An aspartate on a surface loop of the Corynebacterium biotin/lipoyl attachment protein was the most distinctive residue of this site, the only one to form salt bridges with the starting antibody Fv.

Target: MKICAPFAGIVRYHVAPGQMVATGDVLATVEAVKLEAPVAAPGPGTIGKLGTDDFADVVGGDELLTLEAGEERP

Starting design: VH: QVQLEQSGAEVKKPGSSVKVSCKASGPTFDFSYISWVRQAPGQGLEWMGRILPLVSYTNYAQKFQGRVTFTADKSTATSYMELRSLKSEDTAVYYCARRPIGSVEFGMDVWGLGTTVTVSS VL: DIVMTQSPLSLPVIPGEPASISCRSSQSLLYGNGNNYLDWYLQKPGQSPQLLIYLGSNRASGVPDRFSGSGSGTDFTLTISRVEAEDVGVYYCLQQAQAPPLTFGGGTKLEIK

Co-folded model of the target and the binder:
Amino acid sequence: MKICAPFAGIVRYHVAPGQMVATGDVLATVEAVKLEAPVAAPGPGTIGKLGTDDFADVVGGDELLTLEAGEERP
Amino acid sequence: QVQLEQSGAEVKKPGSSVKVSCKASGPTFDFSYISWVRQAPGQGLEWMGRILPLVSYTNYAQKFQGRVTFTADKSTATSYMELRSLKSEDTAVYYCARRPIGSVEFGMDVWGLGTTVTVSS
Amino acid sequence: DIVMTQSPLSLPVIPGEPASISCRSSQSLLYGNGNNYLDWYLQKPGQSPQLLIYLGSNRASGVPDRFSGSGSGTDFTLTISRVEAEDVGVYYCLQQAQAPPLTFGGGTKLEIK
Repeated sequence: MKICAPFAGIVRYHVAPGQMVATGDVLATVEAVKLEAPVAAPGPGTIGKLGTDDFADVVGGDELLTLEAGEERP
Repeated sequence: QVQLEQSGAEVKKPGSSVKVSCKASGPTFDFSYISWVRQAPGQGLEWMGRILPLVSYTNYAQKFQGRVTFTADKSTATSYMELRSLKSEDTAVYYCARRPIGSVEFGMDVWGLGTTVTVSS
Repeated sequence: DIVMTQSPLSLPVIPGEPASISCRSSQSLLYGNGNNYLDWYLQKPGQSPQLLIYLGSNRASGVPDRFSGSGSGTDFTLTISRVEAEDVGVYYCLQQAQAPPLTFGGGTKLEIK
């Protein structure tokens, strides 16, 4: 699933591709003038690709990263 | 080697507040979730919430929402749990425990020794 | 909230014999990345809890190999292949899938007969 920026600002990542996360874990922060918001995992999963570089400018709706889940087969 | 050092035991009256400290040794304080877990006498473990000191991001269990506040001081590597409007039911041992961001061991791998808080008139 | 149910409440054992502790969750803890978000902790008498097993089946660093975690989805088991005297205490499962809140099982007291 895609995780998108909530608004325009500068992104800072706190996770890396391949990292495991649980619901509510902080994935990134987006800093705007007078506003800094954490972007939290909506559920457990594995971090896929980051959509941009650390400290990059983003706008609301930009893809920050993918949270990947696949069907498990034993 | 990471250790979590908690403040000493406290005796409080109903209606007062308590603030428990949890000081981390080692370099990963900012990048660890610090959970607060309590245990009433003879009872099981109850998760109260957590803080990520890096961005002061908090999650509180709904039971404690409005009564508890977590803070962190990155310069001293110390997190704090303040519980307000104390009741006798808040008598418990209060633990802090950490889970590092990005650790392959996906659990709370270091625990403080606990702080006994007794609420009695 | 995810409810965690442990059984038995108390488990008396003879040293050298195996022991098994059950933990069940009200929702599946198995996610699409193939992992079960469940921990096991031991609280020895007078001590803080300590991590034994993470992600359903992985032993934490320094934990003896007589401890193993198994199960998937909603049904999990902690097994001690040969109980030793120092294994006495209360065992807790914890779900790490949803917060707030994270939720512990009610505990299982392991004691020597």

All structures and changes in binding described here were predicted, not measured. Numbering runs sequentially along each chain, without an antibody scheme.

That aspartate, target D25, paired with heavy-chain R50 and R99 and lay against heavy-chain Y33. Elsewhere, the heavy-chain loops covered target H14, V26 and P38, while light-chain CDR-L1 lay across target M20, A22 and P44. Each variant was made from, and compared with, the best design so far, called the template.

## Variant 1: light-chain N35→Q

Light-chain N35→Q made for a better predicted binder and became the template. This CDR-L1 residue rested against target M20 both before and after. Glutamine keeps the amide and adds a methylene, so it may have fitted the methionine more comfortably, although it found no new partner.

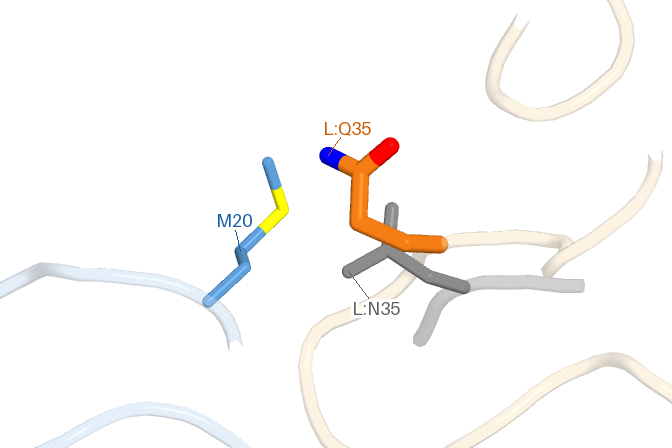
Light-chain N35→Q beside target M20, with the old side chain gray, the new one orange and the target's residues blue. In every panel, a dashed line is a polar contact in that particular model; the discussion ignores those that don't recur across predictions.

## Variant 2: light-chain Y31→R

After light-chain Y31→R, modelled binding moved sharply downward, and the template was kept. The CDR-L1 tyrosine had leaned on target P44, whereas the arginine variant could not be placed reliably. Aromatic rings stack well on proline, and a flexible, charged chain probably replaced that flat surface poorly.

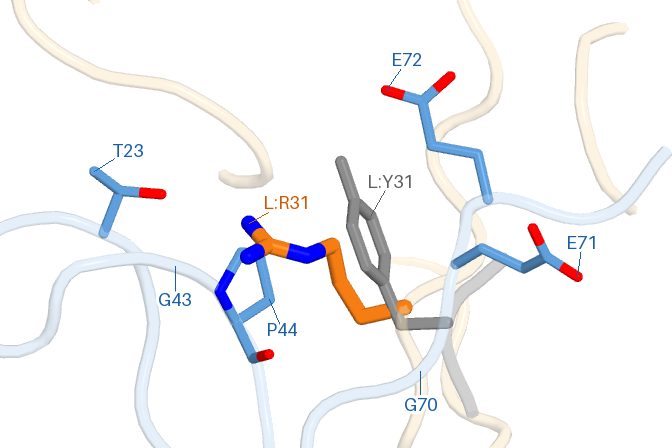
Light-chain Y31→R, laid onto the template's pose, with target P44, G70, E71 and E72.

## Variant 3: heavy-chain Y57→M

Next came heavy-chain Y57→M. Predicted affinity worsened, so tyrosine stayed. Both side chains, in CDR-H2, touched target V26 and P38. Elsewhere, hydrogen bonds appeared from heavy-chain Y33 to the backbone of target G24 and from the backbone of heavy-chain G102 to target Q19. However, heavy-chain R50 lost its salt bridge to target D25, which may have outweighed those gains.

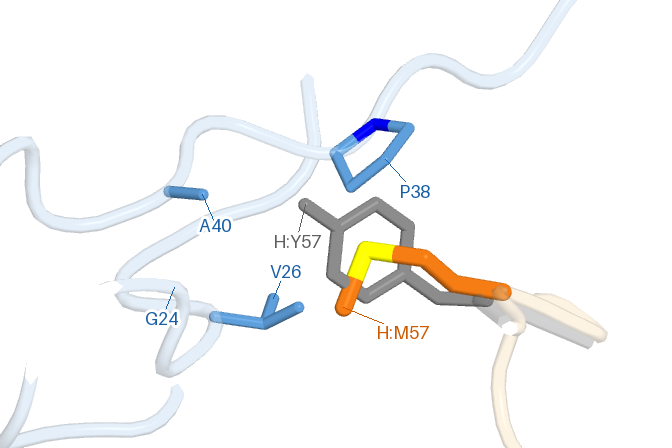
Heavy-chain Y57→M with target G24, V26, P38 and A40.

## Variant 4: heavy-chain L54→S + R99→K

With heavy-chain L54→S + R99→K, computed affinity fell, and neither substitution was kept. L54 in CDR-H2 had contacted target H14, and R99 in CDR-H3 had paired with target D25; their replacements had no dependable placement. Serine offers less nonpolar surface, while lysine keeps the charge but lacks the flat guanidinium group that suits a carboxylate. Either change could have been responsible.

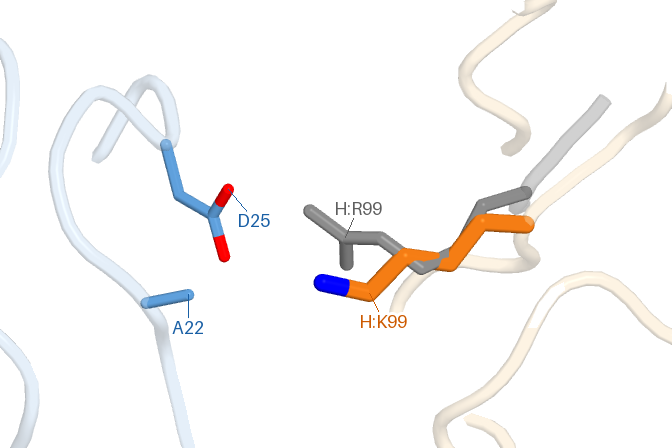
Heavy-chain R99→K with target A22 and D25.

## Variant 5: light-chain Q96→M + A97→M

Light-chain Q96→M + A97→M made for a far worse predicted binder and was discarded. In CDR-L3, Q96 had only grazed target A22, but the backbone of A97 had hydrogen-bonded to target T23. How the variant sat on the target was uncertain. Backbone bonds require close approach, which added bulk may have prevented, though the two substitutions were not tested separately.

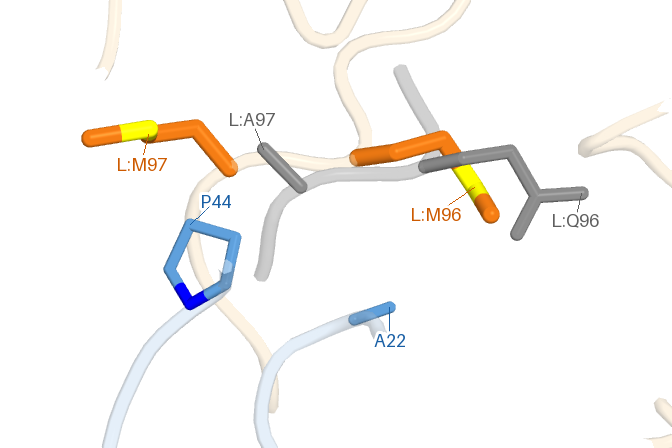
Light-chain Q96→M + A97→M with target A22 and P44.

## Variant 6: heavy-chain L52→N + light-chain Y37→D

After heavy-chain L52→N + light-chain Y37→D, modelled binding dropped steeply, leaving the template unchanged. L52 in CDR-H2 had covered target V26. Y37 in CDR-L1 had lain against target V21, A22 and P44 and hydrogen-bonded to the V21 backbone. No trustworthy arrangement emerged for the variant. Both substitutions put small polar groups against nonpolar surface, a plausible cause that could not be pinned on either alone.

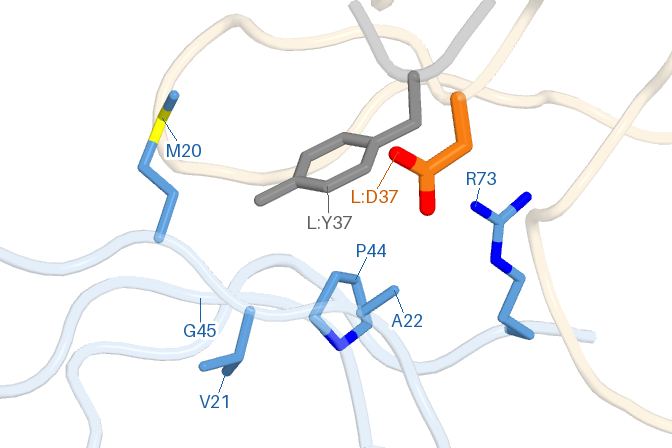
Light-chain Y37→D with target M20, V21, A22 and P44.

## Variant 7: light-chain L30→Y

Light-chain L30→Y followed. Predicted affinity was roughly maintained, and the template kept leucine. This CDR-L1 residue had touched target R73, near the chain's end, and shared a backbone hydrogen bond with it. Tyrosine made no lasting contact, which suggested that those peripheral interactions were worth little.

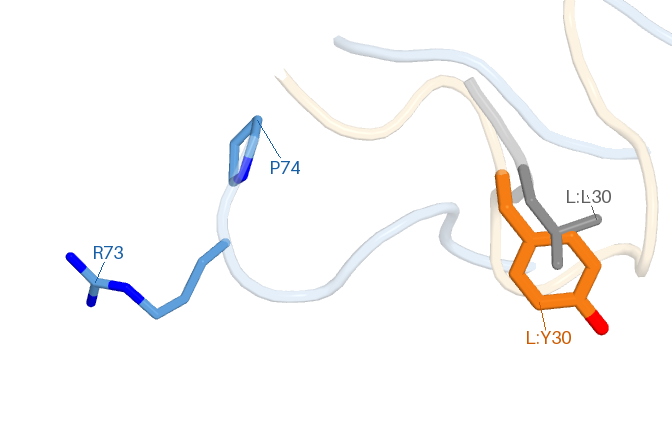
Light-chain L30→Y with target R73 and P74.

## Variant 8: heavy-chain G107→A

With heavy-chain G107→A, computed affinity rose, and the substitution was carried forward. Neither residue at this CDR-H3 position steadily touched the target, although light-chain Y37 gained contact with target M20. Alanine restricts a backbone more than glycine does, so it may have steadied the loop carrying heavy-chain F106, which covered target M20, V21 and A22.

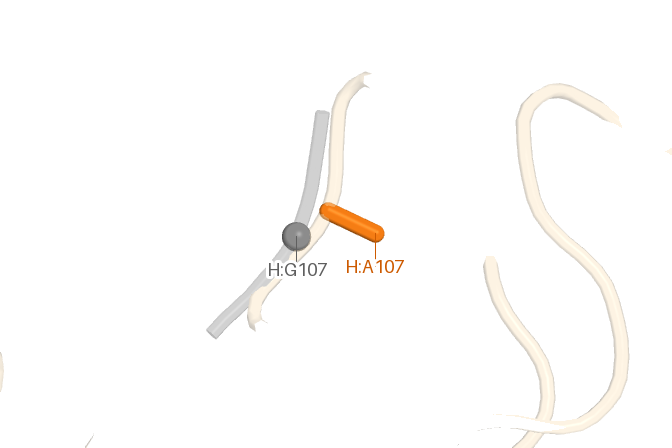
Heavy-chain G107→A, with no target residue close enough to be drawn.

## Variant 9: light-chain L30→D

Light-chain L30→D made for a much worse predicted binder and was dropped. In this template, leucine just brushed target E72. Aspartate held no steady contact, and light-chain N33 lost its packing against target G45. Since tyrosine had been tolerated, losing leucine was an unlikely explanation. The negative charge may instead have repelled target E71 and E72 or disturbed CDR-L1.

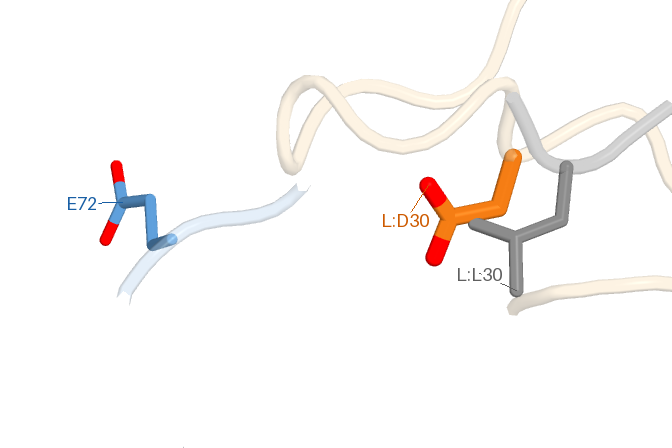
Light-chain L30→D with target E72.

## Variant 10: heavy-chain Y57→V + light-chain Y31→F

After heavy-chain Y57→V + light-chain Y31→F, modelled binding moved upward, and both entered the template. Valine retained tyrosine's contacts with target V26 and P38, while nearby heavy-chain V55 gained target T29. Phenylalanine kept a ring on target P44 and also reached E72. Nonpolar packing apparently sufficed without either hydroxyl, but the gain could not be assigned to one substitution.

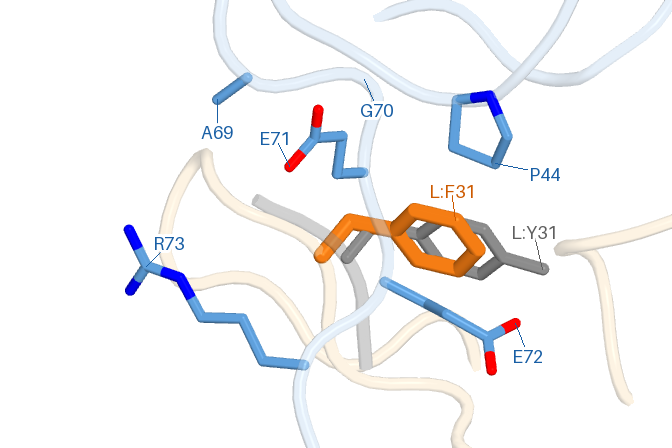
Light-chain Y31→F with target P44 and A69 through R73.

## Variant 11: heavy-chain F31→R

The next substitution was heavy-chain F31→R. Predicted affinity improved, giving a new template. The CDR-H1 phenylalanine had no consistent partner on the target, whereas arginine hydrogen-bonded to the backbone of target H14. A long side chain tipped with donors suits an exposed carbonyl, and that added link plausibly explained the gain, even as light-chain F31 lost contact with target E72.

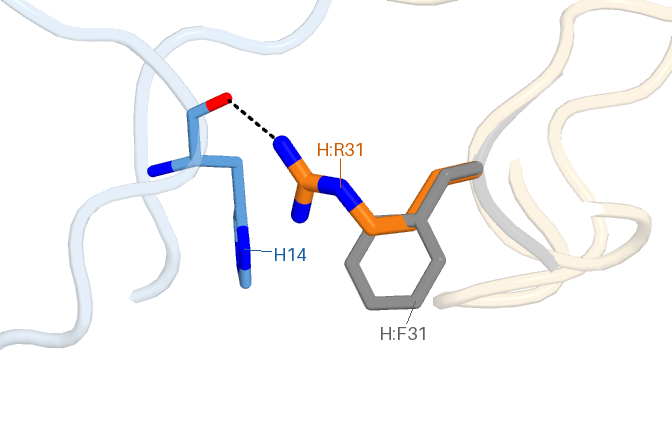
Heavy-chain F31→R with target H14.

## Variant 12: heavy-chain V57→F

With heavy-chain V57→F, computed affinity stayed about where it was, so valine remained. Both residues covered target V26 and P38. Light-chain L30 regained its backbone bond to target R73, and light-chain F31 its contact with target E72, without evident benefit. The V26 patch seemed to accept a branched or aromatic partner; methionine's earlier setback may have reflected its flexibility.

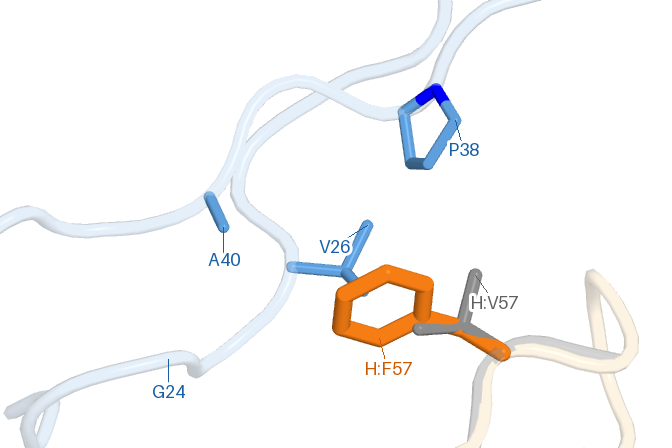
Heavy-chain V57→F with target G24, V26, P38 and A40.

## Variant 13: light-chain N33→Y

Light-chain N33→Y made for an essentially unchanged binder in the prediction and was not adopted. The CDR-L1 asparagine had touched target G45 and hydrogen-bonded to T46. Tyrosine instead lay against target T46 and E68, while heavy-chain R31 lost its bond to target H14. The broader packing may have roughly repaid the lost hydrogen bonding.

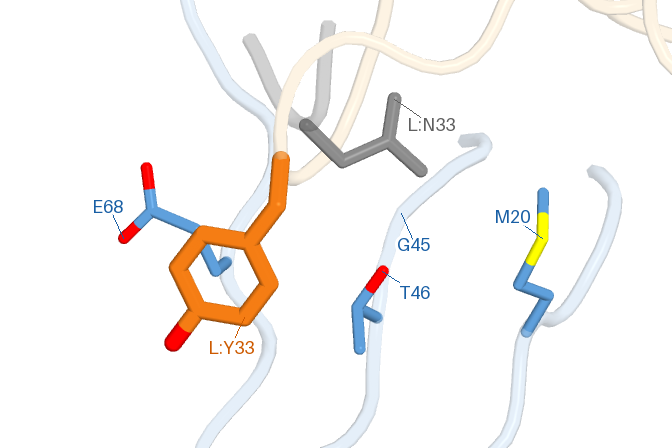
Light-chain N33→Y with target M20, G45, T46 and E68.

## Variant 14: heavy-chain L54→Y

After heavy-chain L54→Y, modelled binding moved downward, and leucine was retained. Tyrosine still met target H14, but the bond from heavy-chain R31 to that residue's backbone disappeared. The larger ring may have crowded this corner. That bond had also vanished in variant 13 without net cost, so its loss was at most a partial explanation.

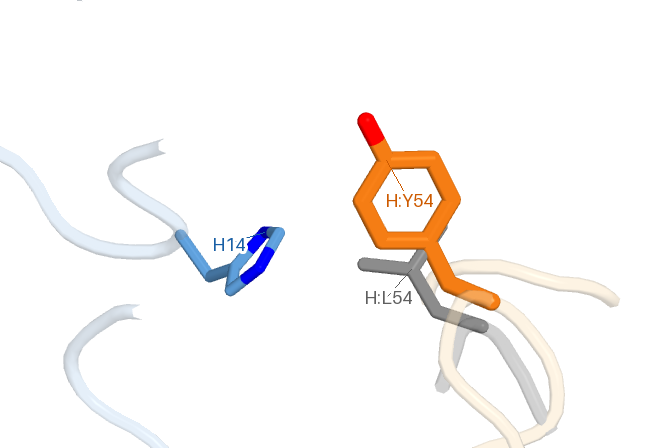
Heavy-chain L54→Y with target H14.

## Variant 15: light-chain F31→L

Then came light-chain F31→L. Predicted affinity worsened greatly, and phenylalanine stayed. Leucine still touched target P44, but neighbouring light-chain G32 lost its backbone bond to target A69, and heavy-chain R31 and V55 let go of target H14. New contacts from heavy-chain R50 to target T23 and D25 did not compensate. Such widespread changes suggested that a ring on the proline helped seat the whole Fv.

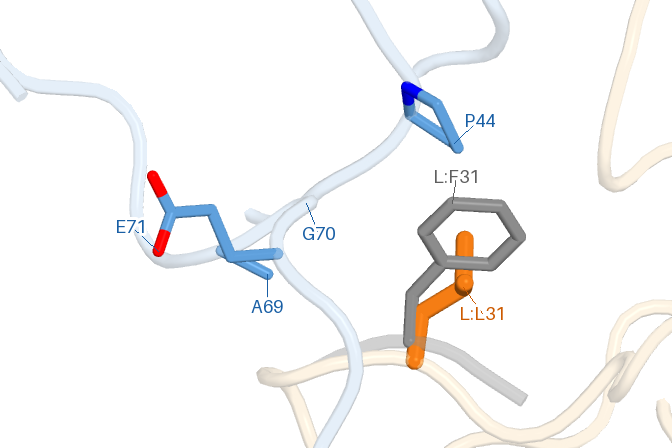
Light-chain F31→L with target P44, A69, G70 and E71.

## The resulting design

Variant 11 was the best overall, with a confidently modelled interface and far better predicted binding than the start. It carried heavy-chain F31→R + Y57→V + G107→A and light-chain Y31→F + N35→Q.

Final design: VH: QVQLEQSGAEVKKPGSSVKVSCKASGPTFDRSYISWVRQAPGQGLEWMGRILPLVSVTNYAQKFQGRVTFTADKSTATSYMELRSLKSEDTAVYYCARRPIGSVEFAMDVWGLGTTVTVSS VL: DIVMTQSPLSLPVIPGEPASISCRSSQSLLFGNGQNYLDWYLQKPGQSPQLLIYLGSNRASGVPDRFSGSGSGTDFTLTISRVEAEDVGVYYCLQQAQAPPLTFGGGTKLEIK

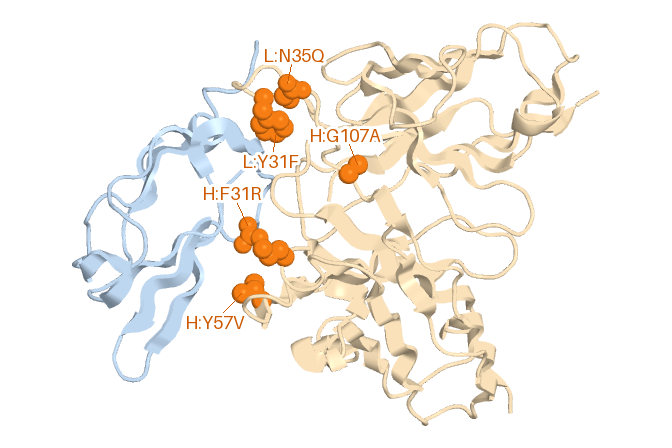
The whole final complex, with the target pale blue, the binder pale orange and side chains that differ from the start as orange spheres.

On the heavy-chain side, the predictions favored keeping R50, R99 and Y33 around target D25, and nonpolar side chains at 52, 55 and 57 over target V26, with valine or phenylalanine serving similarly at 57. Near target H14 they favored heavy-chain leucine at 54 and arginine at 31, and they preferred alanine next to heavy-chain F106.

On the light-chain side, they favored an aromatic ring at 31 on target P44, glutamine at 35 against target M20, and keeping Y37 and the small A97 where they could hydrogen-bond to the target. Position 33 accepted asparagine or tyrosine.

They disfavored aspartate at light-chain 30, arginine or leucine at light-chain 31, tyrosine at heavy-chain 54 and methionine at heavy-chain 57. On the weaker evidence of paired substitutions, they also argued against bulk in CDR-L3, lysine at heavy-chain 99, and small polar residues over the target's nonpolar patches.